# A helical minibinder against cyclic dehypoxanthine futalosine synthase

The target was cyclic dehypoxanthine futalosine synthase, a bacterial enzyme of menaquinone biosynthesis. Its site was a mostly helical surface, with nonpolar side chains bordered by charged ones, against which an 85-residue binder laid its first two helices.

Target sequence: MEKIYEKIRNFERINKEEGVRLLKEGDFLILGELASTIRFKKHPENIVTFILDTNINYTNICYVGCSFCAFYRKKTDPDAYTLSIDDLIKKIEEAESKGIETALIQGGLNPELPYSYYIEMVKELSKSRVHVHAFSPPEIDLMCKISRKSVDEVFEDLKNAGLTTMPGGGAEILTERVRNRISPKKINTNRWLEIMETAHRHGIKTTATMMFGHIETEEDIIEHLDRIRSVQDKTSGFSAFIAWDFKKENNELGKIINRTVSGIDYLKIVAISRIYLDNFNNIQASWASQGKDVGEVALHFGANDMGSMLVEENVMRQAGFRALASVEEIADIIKKAGFKPALRSTDYRIVKYL

Starting binder: MKRKEKFKKIKKFFEKFRLFFERQEEFRRKYGSKEDEEEINKIFIRIFVKLIREMFPLNDEEFKEFVKEVIKLLKGKSGKGRFFR

Predicted structure:
């Protein structure tokens, strides 16, 4: 173990076996120390970023029906919906009037949407000052199927329509053992990685995510990290990594999961992610996932970003945008943790110092 | 768990956390961070307290007691209370 710690203190890359040993046997505070050291080397000005964004879900209809998803609906369900392009324009204009930086645009895998819907969406929404951060590899794969176009052709069309960044959803964990059990109808690991590499070749920056705290093992976690690290070596197209813990409420997978992710478990994952993903500049502390206290502590465990404000927008709610926390509140947390808060763009450019 | 056992575990954790935090501060200074001892102590207390809340089942009275002990230790006085000897 001491030999592995020394490698990390010297900023040397660790392999999968070493990563698994760290996650299983590593001392909690030593992991935090090592991760924090790497974080300060990468971000010596002690800046912690966050983003004022909103979530727009264009459809809740999804043919996949993942066991962990509480959001998906069948076409015939009474609360199933698909937003028109005009509905989406209204939402982006409302976001613009409130000074929102970015719209995170995602939806269920609805095979009845025509390919032109996606292209028109990007084209129309990109006319606003709100940045369009849209889709995921499963959505891109669906677009390929309905259009009979290659991944390259779909990204060319989307880029021409105005798309420059894409979220990293649909990963869960990038091992077939887990994917076959929790989302068997979703694209496989290799397809997810191929789509991300292709996005990067088209100049589209993406994020990478991992959902943990369910049936995965430490080996699954490290395999996931290793796969995205390998893509990052080739392309440098991942702007950030975001780990988030599985939520048991209102989904089929939660009925069989007997574990709960503690704040300590989450902090270990943040630390290991910073250590293993030595080619990622940004590691996000998802405070919406574990709460503000754990999110704040994660800034001392390798994270340099507090993530999304996520003004959640739901078409079934008539009240408009709702922020989970104020800009002032998150800035105060960052200051009191010993860092300099800043608002950022989706591609991690500083927009405003706070 | 008995009160004495909680204190023993928290004391061991405090000493490890102190090393963790001191190494962070050494690294921050190396990269040009301005040091303010009073501000550093506030950050230390804030983060340590949140970690203790996550790691140990403390009632409100125990929690307040441990916070007071942490503050005393950070004001740089050796020989603080029997809980940390």
């Amino acid at each position: 173990m001491e030999k592995i710690y020394e490698k990390i203190r010297n900023f040397e890359r660790i392999n999968k076996e070493e990563g698994v040993r760290l996650l299983k046997e590593g001392d909690f505070l030593i992991l935090g120390e090592l991760a924090s050291t790497i974080r300060f080397k990468k971000h010596p000005e002690n800046i912690v970023t966050f983003i004022l964004d909103t979530n727009i879900n264009y459809t809740n209809i999804c043919y996949v029906g993942c066991s962990f998803c509480a959001f998906y609906r069948k076409k015939t369900d009474p609360d199933a919906y698909t937003l028109s392009i005009d509905d989406l324009i209204k939402k982006i204009e409302e976001a613009e009037s409130k000074g929102i930086e970015t719209a995170l645009i995602q939806g269920g895998l609805n095979p009845e949407l025509p390919y032109s819907y996606y292209i028109e969406m990007v084209k129309e929404l990109s006319k606003s000052r709100v940045h369009v951060h849209a889709f995921s590899p499963p959505e891109i794969d669906l677009m390929c199927k309905i259009s009979r176009k290659s991944v390259d052709e779909v990204f060319e069309d989307l880029k021409n329509a105005g798309l420059t960044t894409m979220p990293g959803g649909g990963a869960e964990i990038l091992t077939e053992r887990v994917r076959n059990r929790i989302s068997p109808k979703k694209i496989n690991t290799n397809r997810w990685l191929e789509i991300m590499e292709t996005a990067h070749r088209h100049g589209i920056k993406t994020t990478a995510t991992m959902m943990f705290g369910h049936i995965e093992t430490e080996e699954d976690i490290i395999e996931h990290l290793d796969r995205i690290r390998s893509v990052q070596d080739k392309t440098s197209g991942f702007s950030a990594f975001i780990a988030w813990d599985f939520k048991k409420e209102n989904n089929e997978l939660g009925k069989i999961i007997n574990r709960t992710v503690s704040g300590i478990d989450y902090l270990k994952i943040v630390a290991i992610s910073r250590i293993y993903l030595d080619n990622f500049n940004n590691i996000q502390a998802s405070w919406a996932s574990q709460g503000k206290d754990v999110g704040e502590v994660a800034l001392h465990f390798g994270a340099n970003d507090m993530g999304s404000m996520l003004v959640e927008e739901n078409v079934m709610r008539q009240a408009g945008f709702r922020a989970l926390a104020s800009v002032e509140e998150i800035a105060d947390i960052i200051k009191k943790a010993g860092f300099k808060p800043a608002l950022r763009s989706t591609d991690y450019r500083i927009v405003k110092y706070l | 768990m008995k009160r004495k056992e909680k204190f023993k575990k928290i004391k061991k954790f405090f000493e490890k956390f102190r090393l963790f935090f001191e190494r962070q501060e050494e690294f921050r200074r190396k990269y040009g961070s301005k040091e303010d001892e009073e501000e550093i102590n506030k950050i230390f207390i804030r983060i340590f307290v949140k970690l203790i809340r996550e790691m140990f089942p403390l009632n409100d009275e125990e929690f307040k007691e441990f916070v007071k002990e942490v503050i005393k230790l950070l004001k740089g006085k050796s020989g603080k209370g029997r809980f940390f000897r």

All structures and binding effects described here came from computation, not experiment. Each candidate was made by swapping binder residues in the running best and was compared with it.

## The two contact helices

The first candidate combined F17W, Y31F, R46K and I47T, and the predicted takeaway was that binding deteriorated sharply. No reliable pose emerged. In the starting design, F17 had rested on the target's L29 and Y31 on its P44. R46 had formed a salt bridge with the target's E296, while I47 lay against its E296, V297 and H300. With both helices altered, no single swap could be blamed.

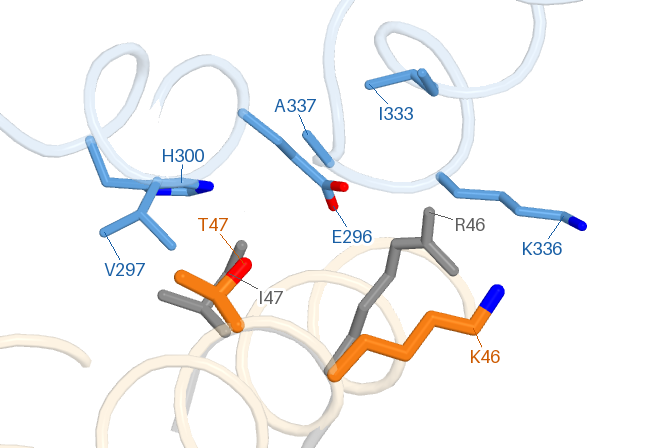
R46K and I47T overlaid on the earlier pose near the target's E296, V297, H300 and K336, with old side chains gray, new ones orange and target residues blue. These views use one predicted model apiece and draw its polar contacts as dashes; the discussion ignores those that don't recur across predictions.

F13I, K16W, R23D and S33T yielded a binder predicted to grip far less firmly than the running best. Its position was uncertain. F13 had covered the target's F28 and L29, K16 and R23 had paired with its D27 and E33, and the binder's S33 had made no lasting contact. Removing both positive charges, and placing an acid opposite the target's E33, plausibly contributed.

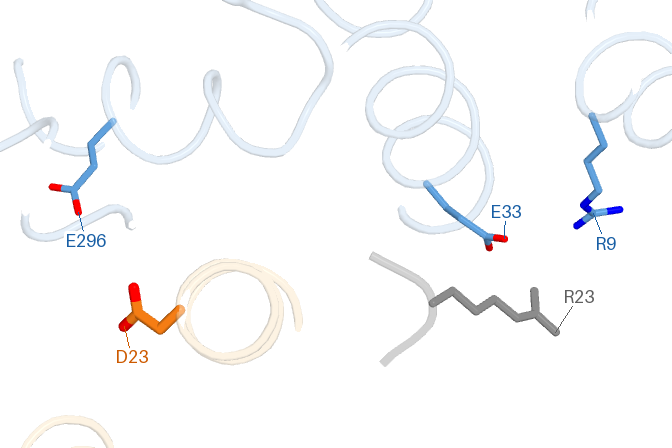
R23D overlaid on the earlier pose, with the target's R9, E33 and E296.

## Helix 1 beside the target's S36 and F40

If tested, Q24E would be expected to come out ahead of the running best. Glutamine had hydrogen-bonded to the target's S36 and H300, including the H300 backbone. Glutamate lost the backbone bond but kept the others and settled against the target's F40 and H300. The binder's K16 also gained contact with the target's L29, and F20 with its S36. A carboxylate of the same reach may have been a better acceptor for the serine and histidine. This candidate became the running best.

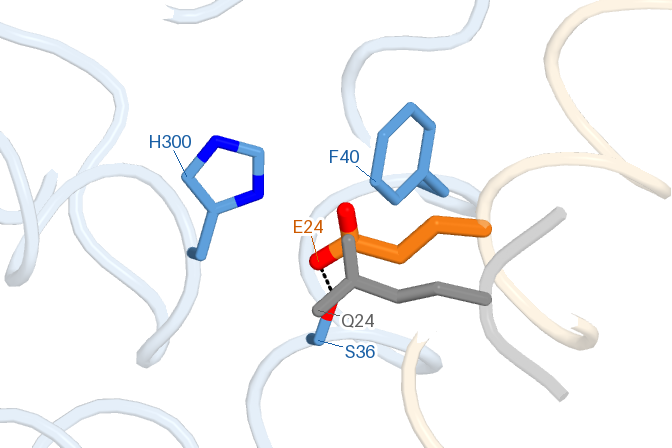
Q24E beside the target's S36, F40 and H300.

The modeled complex suggested that F27T left binding about unchanged. Phenylalanine had spanned the target's T37 and F40, whereas threonine reached only F40. The binder's K16 and F20 also lost some packing. The large ring therefore appeared dispensable, but the swap offered no gain and was not kept.

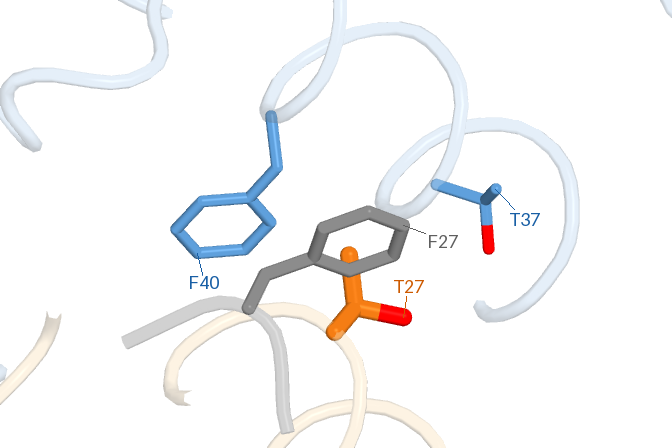
F27T with the target's T37 and F40.

The computed guess for F20N, E24D, R28V and R46K was that they greatly weakened binding. The binder could not be placed with confidence. F20 had lain across the target's L29, G32, E33, S36 and F301, a surface that a small amide would cover poorly. Aspartate might have fallen short of E24's partners, and valine could not replace R28's side-chain hydrogen bond to the backbone of the target's G338. These possible costs, and that of altering R46, were inseparable.

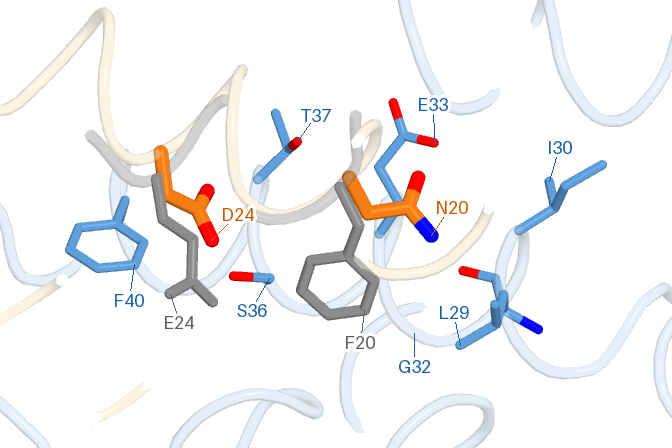
F20N and E24D overlaid on the earlier pose near the target's L29, G32, E33, S36 and F40.

## The acidic residues along the site

The model estimated that F17Y, E35L, R46N and K50E severely diminished binding. It found no dependable pose. F17 had touched the target's L29, and E35 had only grazed its G338. R46 and K50, however, had both paired with the target's E296, and K50 also with its D293. Replacing them with a neutral residue and an acid probably turned attraction into repulsion, although neither swap was tried alone.

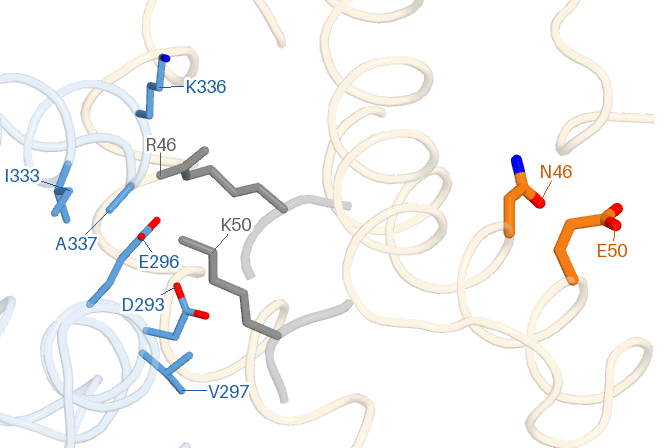
R46N and K50E overlaid on the earlier pose near the target's D293, E296, V297 and K336.

For K16G alone, the predicted takeaway was a steep deterioration in binding. The pose was again unresolved. Lysine had offered its charge to the target's D27 and its hydrocarbon stem to L29. Glycine could supply neither, and it also tends to destabilize helices, so the loss may have reflected both contact and fold.

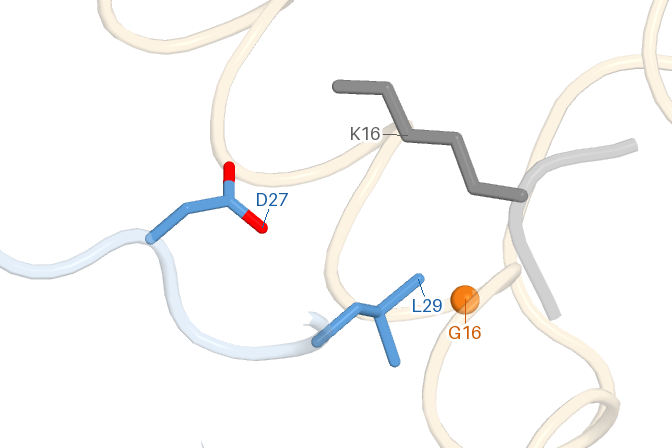
K16G overlaid on the earlier pose, with the target's D27 and L29.

## The nonpolar face of helix 2

E35L, I47L, E54R and M55F yielded a candidate with a much looser predicted grip. The binder took a different pose, in which none of the new residues held steady contact. Previously I47 had sat on the target's V297 and H300, E54 and M55 had met its I264, and E35 had been marginal. The altered shapes and bulk may have fitted this surface poorly.

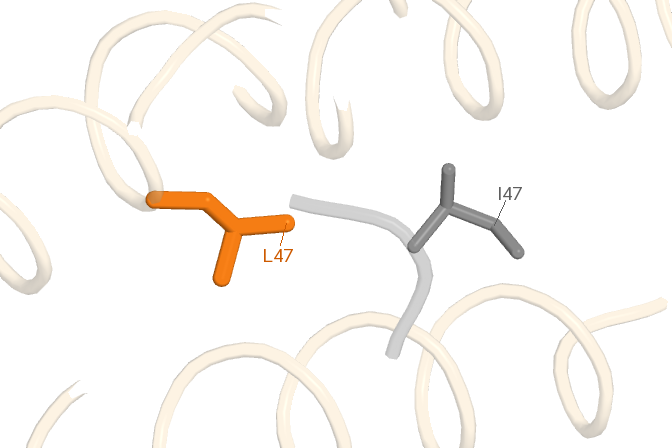
I47L, with the old binder overlaid on the new pose and no target residue close enough to draw.

F13I, I43V, R46K and L51M would be expected to fall far behind the running best in a test. Here too the binder moved. Residue 13 left the target's F28 and L29 and merely brushed its H300. Residue 43 lost the target's A337 and G338, and residue 51 its F28, V297 and F301. K46 paired with the target's D293 instead of E296. Even conservative swaps, taken together, seemed enough to unseat the binder.

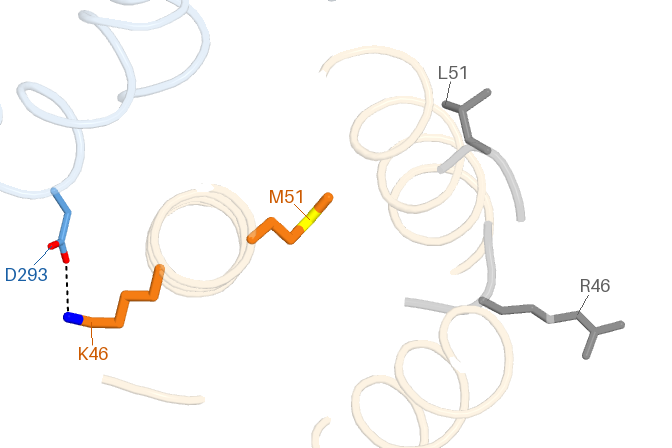
R46K and L51M, with the old binder overlaid on the new pose and the target's D293 drawn.

The modeled complex suggested that F17Y, F27L, I47T and L51F loosened binding considerably. L27 and F51 kept their predecessors' partners, but Y17 scarcely reached the target's L29. T47 gained a hydrogen bond to the target's H300 while losing contact with its E296 and V297. The binder's R46 and E54 also lost some packing. The new bond may have been poor compensation for the nonpolar contact surrendered.

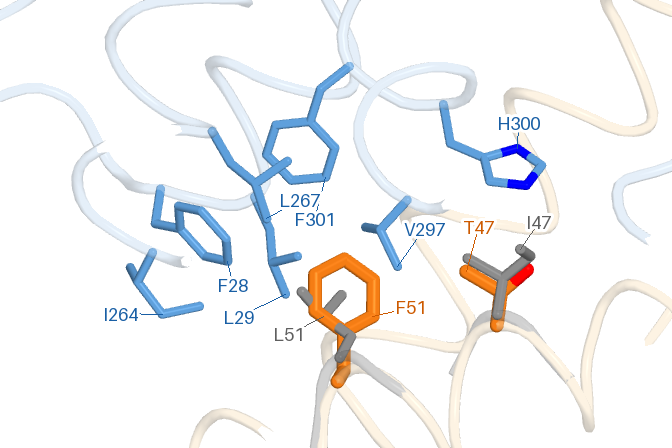
L51F and I47T among the target's F28, V297, H300 and F301.

## The margins and the connecting loop

The computed guess was that L19R left binding essentially unchanged. Neither leucine nor arginine made lasting contact with the target, which probably explained why so different a side chain was tolerated. The swap was not retained.

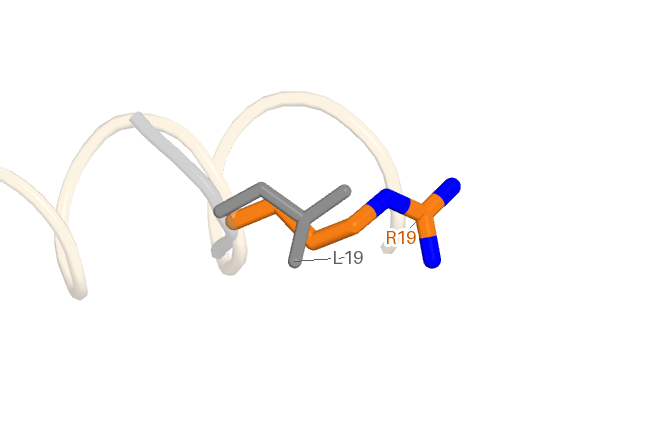
L19R, with no target residue close enough to draw.

The model estimated that E35Q made little difference to binding. This loop residue traded a glancing contact with the target's G338 for one with its N46, which the binder's R28 now also touched. Its charge apparently mattered little, and the running best stood.

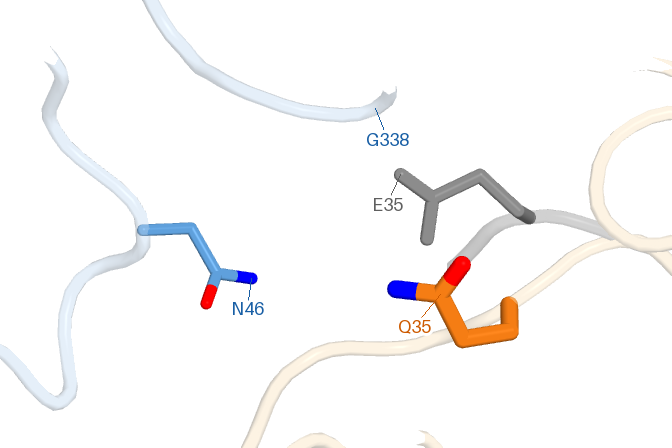
E35Q near the target's N46 and G338.

## The patch around the target's I264 and F28

For S33V, D36T, E54M and M55K, the predicted takeaway was that binding improved. V33 rested on the target's N46, which serine had only skimmed, while residue 36 stayed clear of the target. M54 gave up glutamate's hydrogen bond to the backbone of the target's G263 but lay across its G263, I264, V294 and V297. K55 kept methionine's contact with I264. A flexible nonpolar side chain at position 54 plausibly suited this greasy patch better than an acid, though no swap was isolated. All four were carried into the new running best.

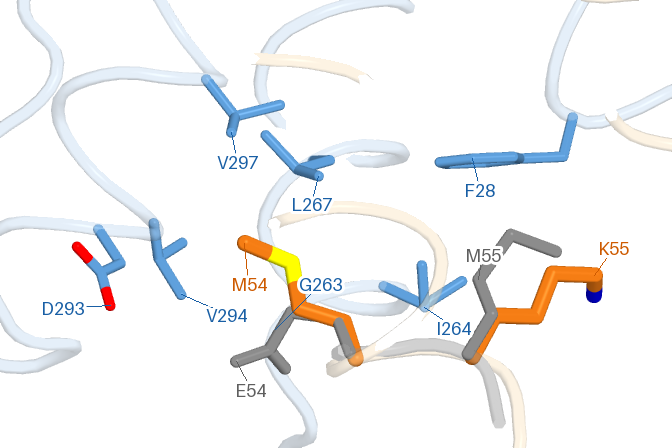
E54M and M55K beside the target's G263, I264, V294 and V297.

R23H, I43T, R46Q and L51Y yielded a binder predicted to hold far less firmly. H23 still touched the target's E33 but formed no salt bridge, Q46 scarcely reached its E296, and T43 kept its A337 but lost G338. Y51 shifted from the target's V297 and F301 toward its L29 and I264. Although helix 1 gained some packing on the target's S36 and H300, F13 lost its contacts and K16 its salt bridge. The lost charge pairs and bulkier tyrosine may all have contributed.

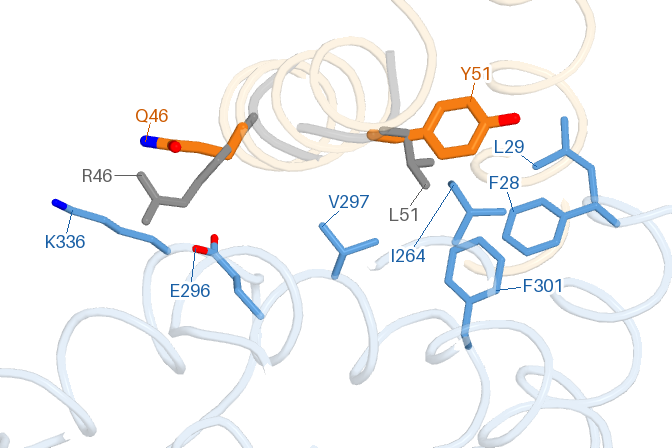
L51Y and R46Q with the target's F28, L29, I264, E296, V297 and F301.

## Helix 3 and the charged contacts

If tested, D60E would be expected to finish far behind the running best. This helix 3 position had no steady contact with the target before or after, so the contacts did not explain the result.

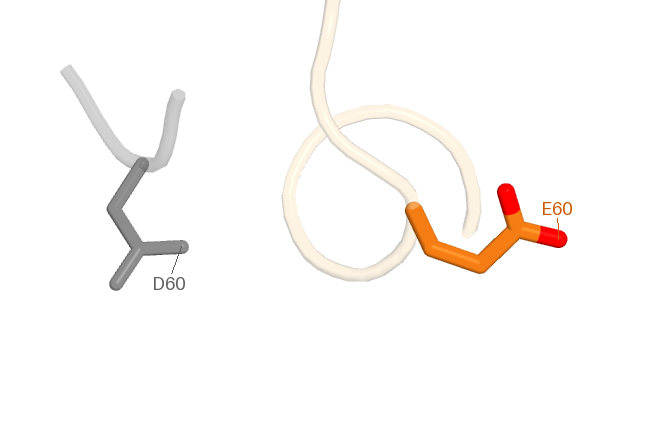
D60E, with the old binder overlaid on the new pose and no target residue close enough to draw.

The modeled complex suggested that R23H, V33S, R46E and L51N loosened binding drastically. In an altered pose, residue 23 lost the target's E33, residue 33 its N46, and residue 51 its F28, V297 and F301. E46 sat near the target's like-charged D293 instead of pairing with E296. Charge reversal and a polar residue at a nonpolar contact were both plausible causes.

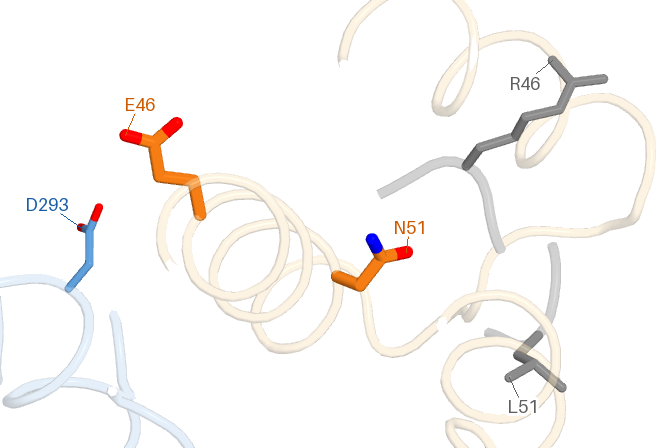
R46E and L51N, with the old binder overlaid on the new pose and the target's D293 drawn.

## The whole interface

The best design overall carried Q24E, S33V, D36T, E54M and M55K. It was predicted to bind far better than the start, with a confidently modeled interface.

Final binder: MKRKEKFKKIKKFFEKFRLFFEREEEFRRKYGVKETEEEINKIFIRIFVKLIRMKFPLNDEEFKEFVKEVIKLLKGKSGKGRFFR

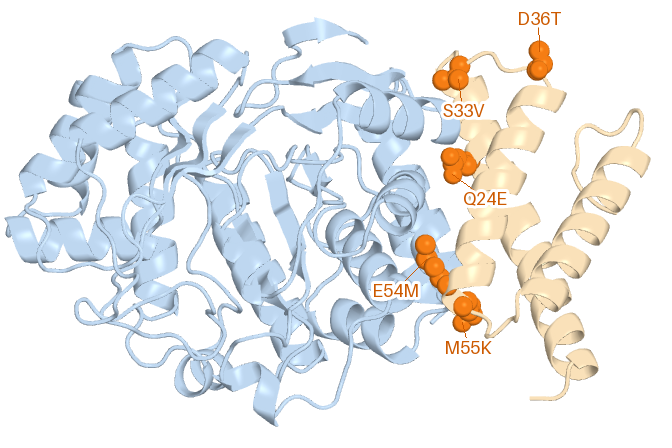
The final complex, with the target pale blue, the binder pale orange and side chains that differ from the start as orange spheres.

The predictions favored nonpolar packing framed by complementary charges. On helix 1, the clearest preferences were lysine over glycine at position 16, beside the target's D27 and L29, and glutamate over glutamine at 24, between its S36 and H300. Binder positions 19, 27 and 35 tolerated the single swaps tried.

The remaining interface preferences rested on grouped swaps and were less certain. The favored binder kept F13, F17 and F20 around the target's L29, and R28 beside its F40 and G338. It placed I43 on the target's A337, I47 and L51 around its V297, M54 on its I264 and V294, and V33 on its N46. R23 faced the target's E33, while R46 and K50 faced its acidic D293 and E296 patch. The predictions argued against acids at those basic positions, polar replacements at 20, 43, 47 and 51, and assuming that a conservative swap away from the interface, such as D60E, would be harmless.